Scientist: The target is a bacterial DUF4111 domain-containing protein.

Target sequence: LISNVKGDERNVILTLSRMWFTLETEDICPKDIAAEWVIPKLPNQFLPLMELAVKGYRGEYVDKWDELENEVLLFVNYLKDKLEQMLESDD

Starting minibinder: NPKKKIIKEIIKLFLKILTSKKPFSLVEILFSLLSRFLKSAKNSPPSRTITAREFNRFEEEIIKEVLNQ

Co-folded model of the target and the binder:
């Protein structure tokens, strides 16, 4: 369980996206580019949260994650579980 | 693919840092270090001995940064 989510929701979401990008492509990219690369891979329920994270990074959204705490925790756990599955895969 | 294996081990370490009480800015520093490693690996002949040494040094730098936050 990721213990630093509250108060850093945007950065946690975007950094997990960068980890996914790097694990798949063996390259590094900016946070918003990684997030957009992940979007077509997401279940529909998480698309609004990723869009908010991208907007926040670009200065188009003032972070208001307190009303979305449960949804953010579900999304962060989803991303973490995906990464863990890929880390355990023997490709 | 030794490069992919090293990336996996580094990302496991990133996930451990994210589950700790350490500042999130430490992860930003570690991505900068990872970027330099990946750029070096693209431009150099592969060497398992060199790669293992680089990984151990990277791990030591992460531990040092975590302790010195």
């Amino acid at each position: 369980l990721i213990s630093n989510v509250k108060g850093d929701e945007r950065n946690v979401i975007l950094t997990l996206s960068r980890m996914w990008f790097t694990l798949e492509t063996e390259d590094i990219c900016p946070k918003d580019i990684a997030a957009e690369w992940v979007i077509p891979k997401l279940p529909n329920q998480f698309l609004p949260l990723m869009e908010l994270a991208v907007k926040g990074y670009r200065g188009e959204y003032v972070d208001k994650w307190d009303e979305l705490e449960n949804e953010v925790l579900l999304f962060v756990n989803y991303l973490k579980d995906k990464l863990e599955q890929m880390l355990e895969s023997d490709d | 693919n030794p490069k992919k294996k090293i990336i996996k081990e580094i990302i496991k370490l990133f996930l451990k840092i994210l589950t700790s009480k350490k500042p999130f800015s430490l992860v930003e520093i570690l991505f900068s270090l990872l970027s330099r490693f990946l750029k070096s690996a693209k431009n150099s002949p592969p060497s398992r001995t060199i790669t293992a040494r680089e990984f151990n040094r990277f791990e030591e730098e992460i531990i040092k940064e975590v302790l010195n936050q």

Colleague: All the structures and binding effects here come from computation, not measurement.

Scientist: The first step is F14I, in the binder's first helix, where F14 rests against target M19. How do you rate it for binding?

Colleague: Beneficial, the prediction says, so it becomes the reference, the design we build on and compare against. I14 still meets M19, while binder K8 loses target L23. A smaller, branched side chain may fit better here, though the contacts don't explain the gain.

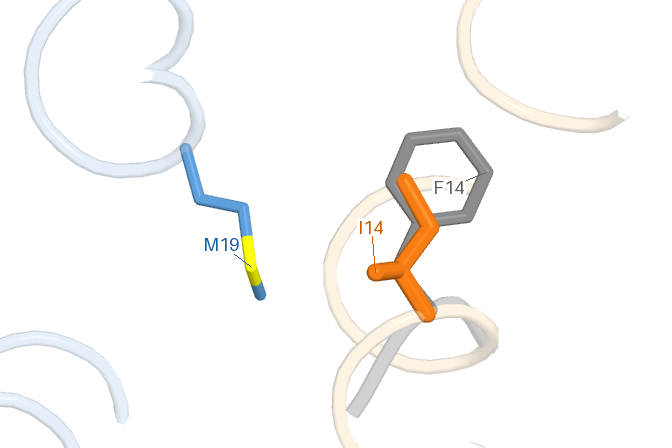
F14I beside target M19, with the old side chain gray, the new one orange and target residues blue. Here and below, any dashes link polar atoms that lie close in one sampled model; some don't hold up in repeat predictions, and the text doesn't count them.

Scientist: Next is K3R+L18H+F31H. K3 forms a salt bridge with target E26, L18 touches target I2, L16 and M19, and F31 covers target R18, M19 and I28. Does this retain, exceed or fall short of the reference's binding?

Colleague: It is predicted to fall far short. R3 keeps the salt bridge, but H18 trades its partners for target N4 and V12, and H31 loses I28. Histidine is probably too polar for these greasy surfaces, although no replacement is isolated.

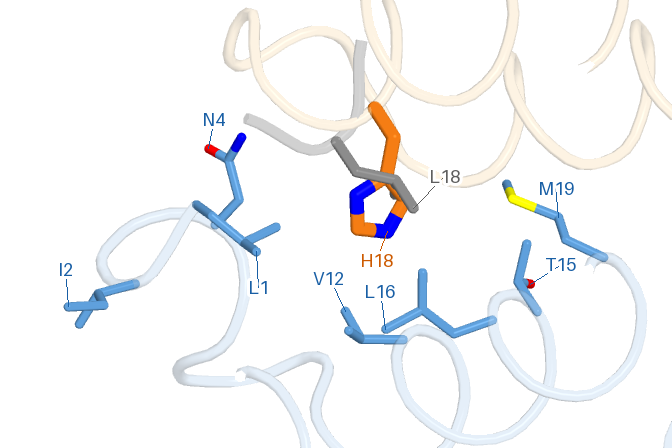
L18H with target I2, N4, V12, L16 and M19.

Scientist: How does binding shift, if at all, with I7A+S35W? I7 lies against target T22, L23 and E26, and S35, in the second helix, grazes target I28.

Colleague: Sharply downward in the model. W35 settles against I28, but A7 has no lasting contact, and nearby binder K3 and K4 lose polar links to the target. Alanine may be too short to anchor that end of the helix, or tryptophan too bulky for its site.

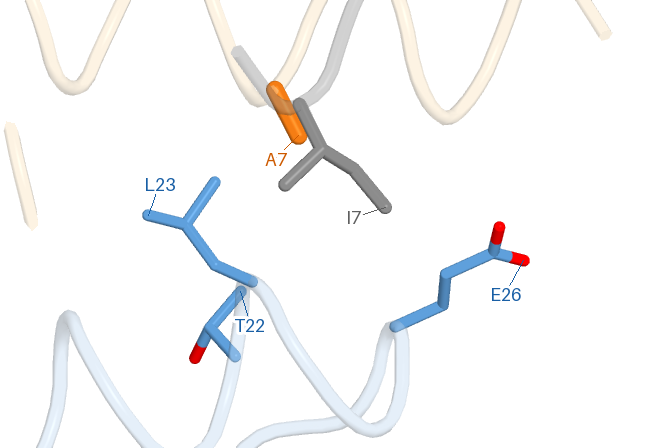
I7A with target T22, L23 and E26.

Scientist: Rate T19E, at the end of the first helix, where threonine touches target L1 and I2.

Colleague: Neutral, as computed, so T19 stays. E19 forms a salt bridge with target K80 and a hydrogen bond to the backbone of L1. However, it sits near the negative charge of target E84, and the binder's backbone loses its bonds to target S3. The gains and costs may cancel.

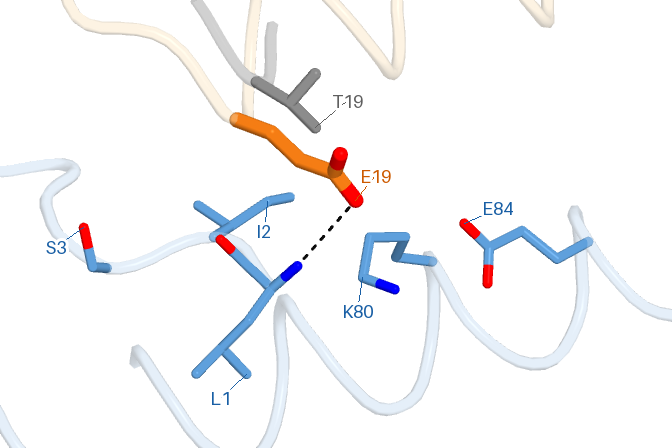
T19E with target L1, I2, S3, K80 and E84.

Scientist: Now take N1S+I11L+T19E. N1, at the binder's tip, brushes target E26, I11 in the first helix meets target M19 and L87, and T19 is as before. Does this match, beat or trail the reference?

Colleague: Predicted binding about matches it, and the reference stands. S1 remains peripheral, L11 adds target L23, and E19 makes the same trade as it did alone. Leucine seems an acceptable substitute on this hydrophobic patch.

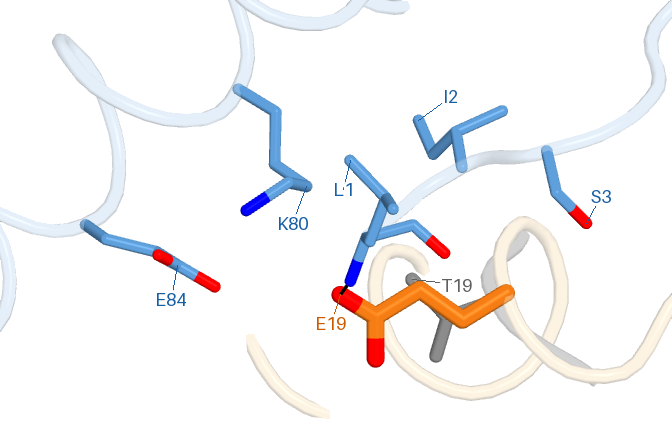
T19E in the combined variant, with target L1, I2, S3, K80 and E84.

Scientist: Does binding move with K21A+E28A+L38G? K21, in the loop, skims target S3. In the second helix, E28 pairs with target K31, and L38 lies on target E26, D27 and I28.

Colleague: It is expected to drop steeply. A21 still skims S3, but A28 and G38 hold nothing, and the binder changes pose. Glycine removes a hydrophobic side chain and tends to destabilize helices, though the lost salt bridge could also matter.

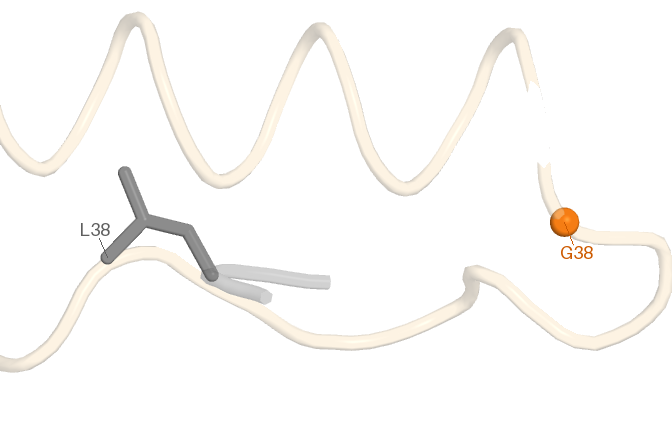
L38G, with the earlier binder superimposed on the variant's pose and no target residue near enough to draw.

Scientist: What is your rating of F24M? This second-helix ring sits against target N11, V12 and T15.

Colleague: Most likely neutral, going by the prediction, so F24 stays. M24 makes only glancing contact with target D8, N11 and T15. Since looser packing costs so little, the aromatic ring itself appears dispensable here.

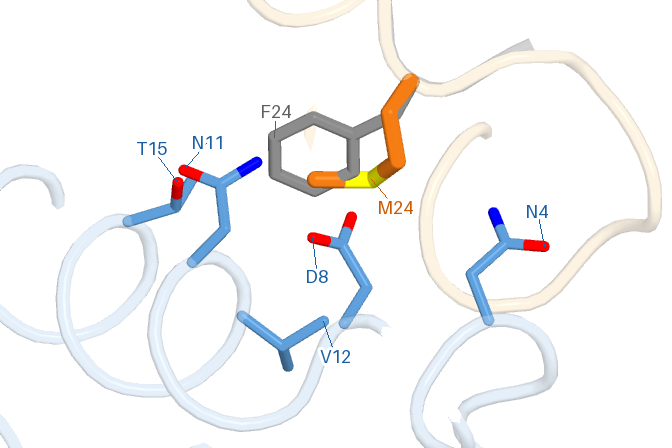
F24M with target D8, N11, V12 and T15.

Scientist: L34, also in the second helix, leans on target I28. Determine whether L34T retains, exceeds or falls short of the reference's binding.

Colleague: It falls far short in the prediction. T34 has no stable partner, the binder repositions, and its K3 loses target E26. Threonine is shorter, more polar and less suited to a helix, so leucine may support both the contact and the binder's shape.

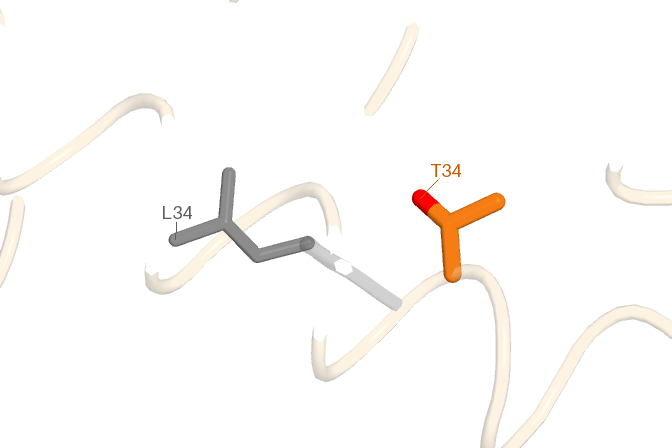
L34T, with the earlier binder overlaid on the variant's pose and no target residue in drawing range.

Scientist: Which way, if any, does K12I+L38Q move binding? K12, in the first helix, touches target L87, and L38 spans target E26 to I28.

Colleague: Far downward, as modelled. I12 keeps L87, but Q38 loses its hold and the pose changes. Together with the glycine variant, this suggests that position 38 needs a hydrophobic side chain, although neither replacement comes alone.

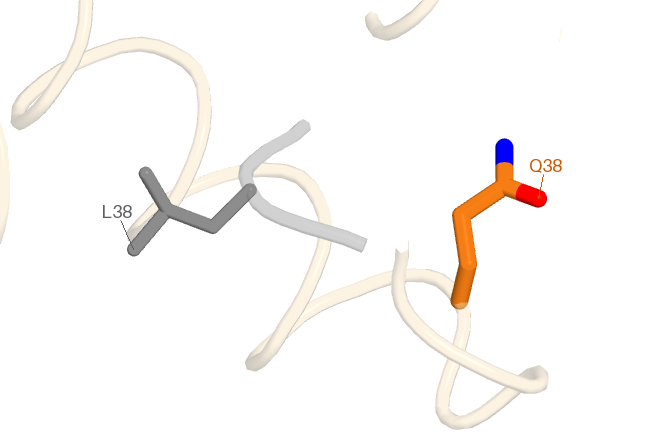
L38Q, with the earlier binder aligned to the variant's pose and no target residue close enough to show.

Scientist: Rate F31M+L38I. In the second helix, F31 contacts target R18, M19 and I28, and L38 still spans target E26 to I28.

Colleague: Predicted to be beneficial, and both replacements join F14I in the reference. M31 lies along target T15, R18 and M19, while I38 meets target T22, D27 and I28. Both positions stay hydrophobic while changing shape, which plausibly improves the fit. Either or both could be responsible.

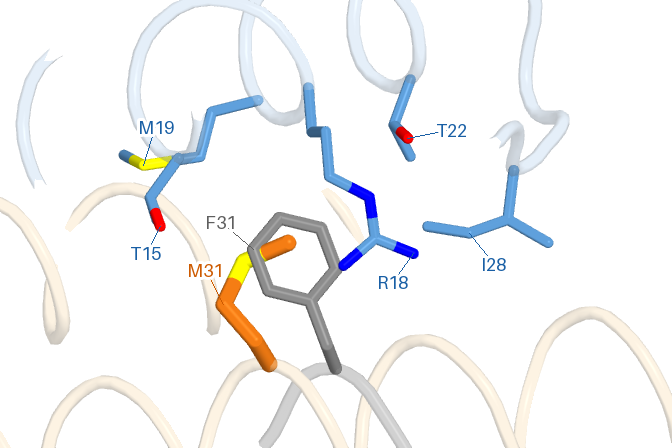
F31M with target T15, R18, M19, T22 and I28.

Scientist: In the first helix, I11 touches target M19, L23 and L87, L15 touches target M19 and L83, and L18 touches target I2, V12 and L16. Does I11L+L15R+L18A equal, surpass or trail the reference?

Colleague: Its computed binding trails by a wide margin. L11 stays in contact, but R15 turns to target E84, L87 and E88, and A18 only brushes target L1. Arginine's salt bridge with E88 probably cannot repay the hydrophobic packing lost at positions 15 and 18.

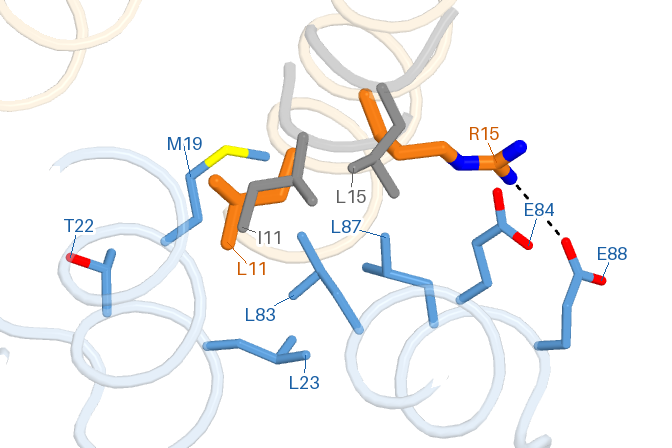
L15R and I11L with target M19, L23, L83, E84, L87 and E88.

Scientist: Can you tell me how binding shifts with L18M+V27S? L18 has those same partners, and V27, in the second helix, lightly touches target T15.

Colleague: The predicted shift is downward. M18 keeps target I2 and L16 and gains a backbone hydrogen bond with target S3, but loses V12. S27 has no steady partner. Leucine may fill its site better, or serine may weaken the second helix; this step cannot separate them.

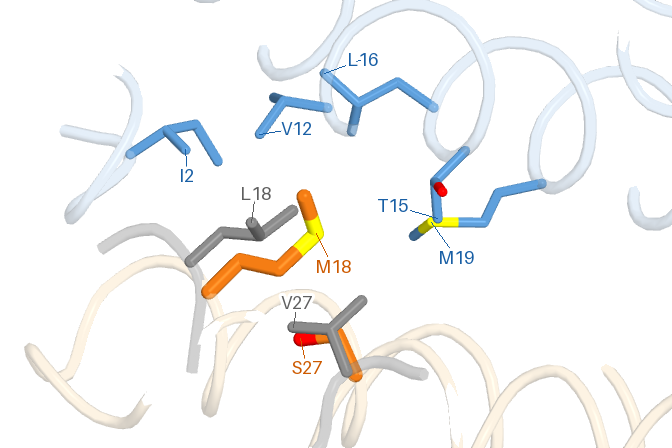
L18M and V27S with target I2, V12, T15, L16 and M19.

Scientist: How would you rate F24A+L34E? F24 now rests on target D8, N11 and V12, and L34 on target T22.

Colleague: Very harmful, by the prediction. A24 hardly reaches the target, E34 finds no partner, and the pose changes, with binder M31 losing target R18 and M19. A second polar residue at 34 echoes the threonine result, though shrinking position 24 may contribute.

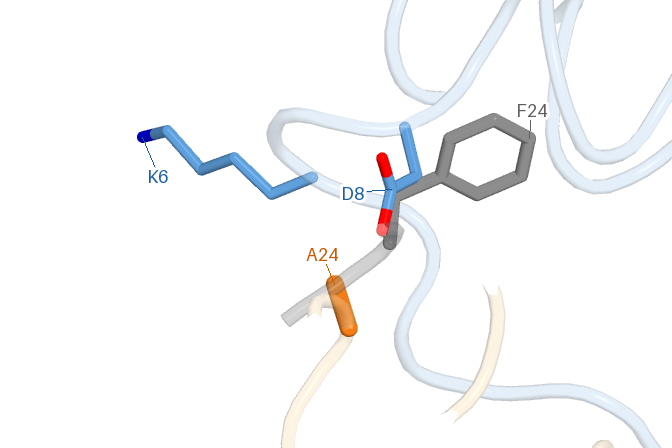
F24A with target K6 and D8, the earlier binder superimposed on the variant's pose.

Scientist: N1S+I11L+T19E comes up on the present reference. Here N1 hydrogen-bonds to target E26, I11 meets target M19, L23 and L87, and T19 touches target L1 and K80. Does it retain, exceed or fall short of that binding?

Colleague: It exceeds it in the model and becomes the reference. S1 only grazes E26, L11 keeps the same partners, and E19 bonds to the backbone of L1 and pairs with K80, still near target E84. Binder L15 also reaches K80. This set was neutral before F31M+L38I, so its value seems to depend on the rest of the binder. No single member can take the credit.

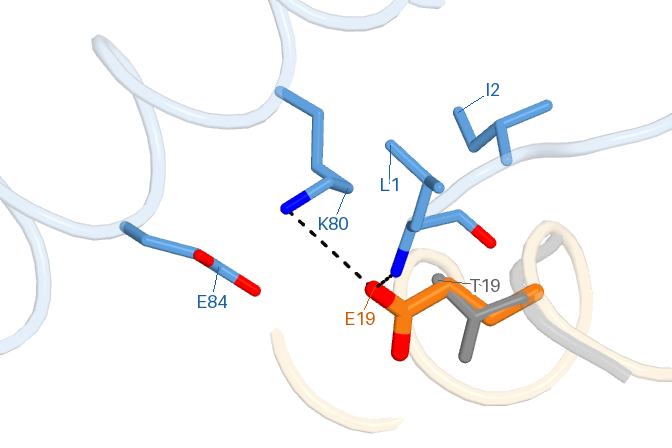
T19E with target L1, I2, K80 and E84.

Scientist: Does binding shift with L15K? That leucine lies against target M19, K80 and L83.

Colleague: It is predicted to shift downward. K15 gives up those partners and rests against target E84. As with arginine, a charged side chain seems unable to replace leucine on this largely hydrophobic patch, and here the replacement stands alone.

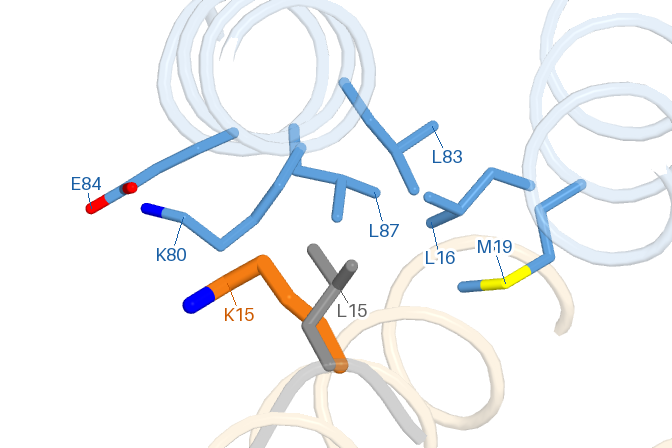
L15K with target M19, K80, L83 and E84.

Scientist: Rate E19Q. The glutamate bonds to target L1, pairs with target K80 and sits near target E84.

Colleague: Neutral in the prediction, so E19 stays. Q19 keeps the bond to L1, adds contact with target I2 and hydrogen-bonds to E84. Relief from charge repulsion may offset the lost salt bridge.

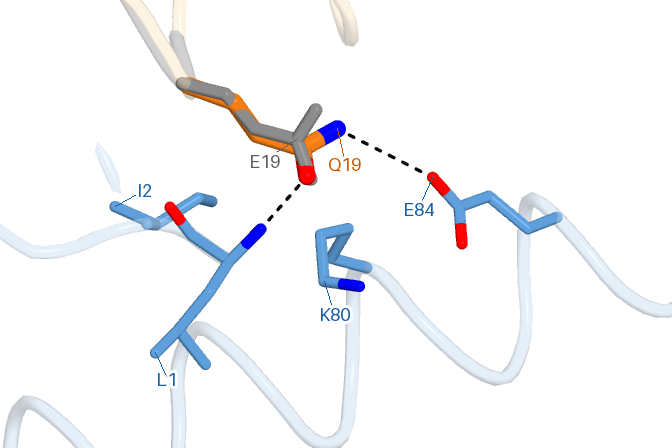
E19Q with target L1, I2, K80 and E84.

Scientist: Does F24M+E28F hold level with the reference, rise above it or fall below? F24 touches target D8, N11 and V12, and E28 now just skims N11.

Colleague: Its modelled binding falls below. M24 keeps D8 and V12, while F28 takes up contact with N11. F24M was neutral on an earlier reference, so suspicion leans toward E28F, which puts a greasy ring against a polar side chain.

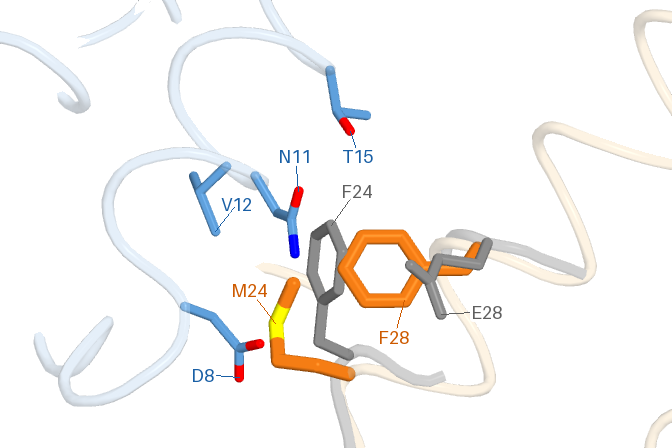
F24M and E28F with target D8, N11, V12 and T15.

Scientist: How does binding respond to E28F+N43A? E28 skims target N11, and N43, farther along the second helix, has no regular target contact.

Colleague: It is expected to weaken. F28 again lies against N11, and A43 has no partner. E28F is common to both weaker variants, making it the likelier cause, though it never appears alone.

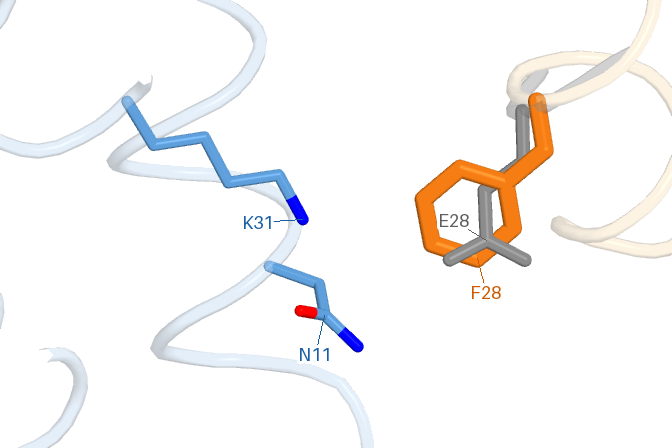
E28F with target N11 and K31.

Scientist: Which design comes out best overall?

Colleague: The one carrying N1S+I11L+F14I+T19E+F31M+L38I. It is predicted to bind far better than the starting design, and its interface is modelled with confidence.

Final sequence: SPKKKIIKEILKLILKILESKKPFSLVEILMSLLSRFIKSAKNSPPSRTITAREFNRFEEEIIKEVLNQ

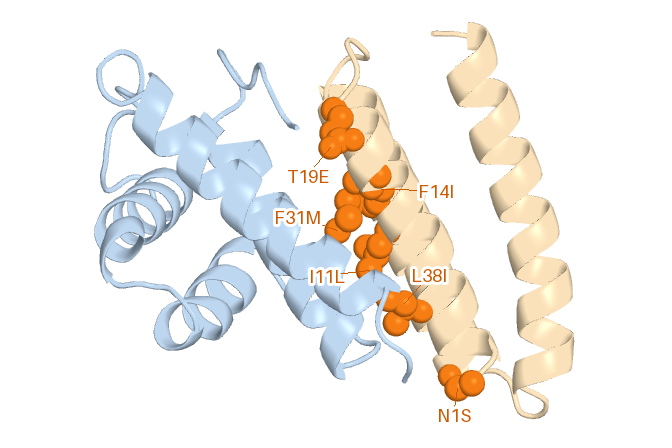
The final complex, with the target pale blue, the binder pale orange and side chains that differ from the start as orange spheres.

Scientist: So what does this target want from a binder?

Colleague: The predictions favor a hydrophobic face spread over two helices. On the first, binder I7, L11, I14, L15 and L18 cover a strip that includes target I2, L16, M19, T22, L23, L83 and L87. On the second, binder M31 lies over target T15, R18 and M19, and binder I38 over target D27 and I28. Medium-sized nonpolar side chains suit these sites, with isoleucine preferred to phenylalanine at 14. Leucine is also favored at 34, perhaps as structural support, since it has no steady target contact in the final model.

Polar residues fit around the rim, where binder K3 and K4 meet target E26 and binder K42 pairs with target D27. Position 19 accepts glutamate or glutamine, and position 24 tolerates methionine, at least on an earlier reference. The predictions argue against positive charge at 15 and polar residues at 34. Less certainly, because those replacements come in combinations, they also disfavor alanine at 7, small or polar residues at 18 and 38, and phenylalanine at 28.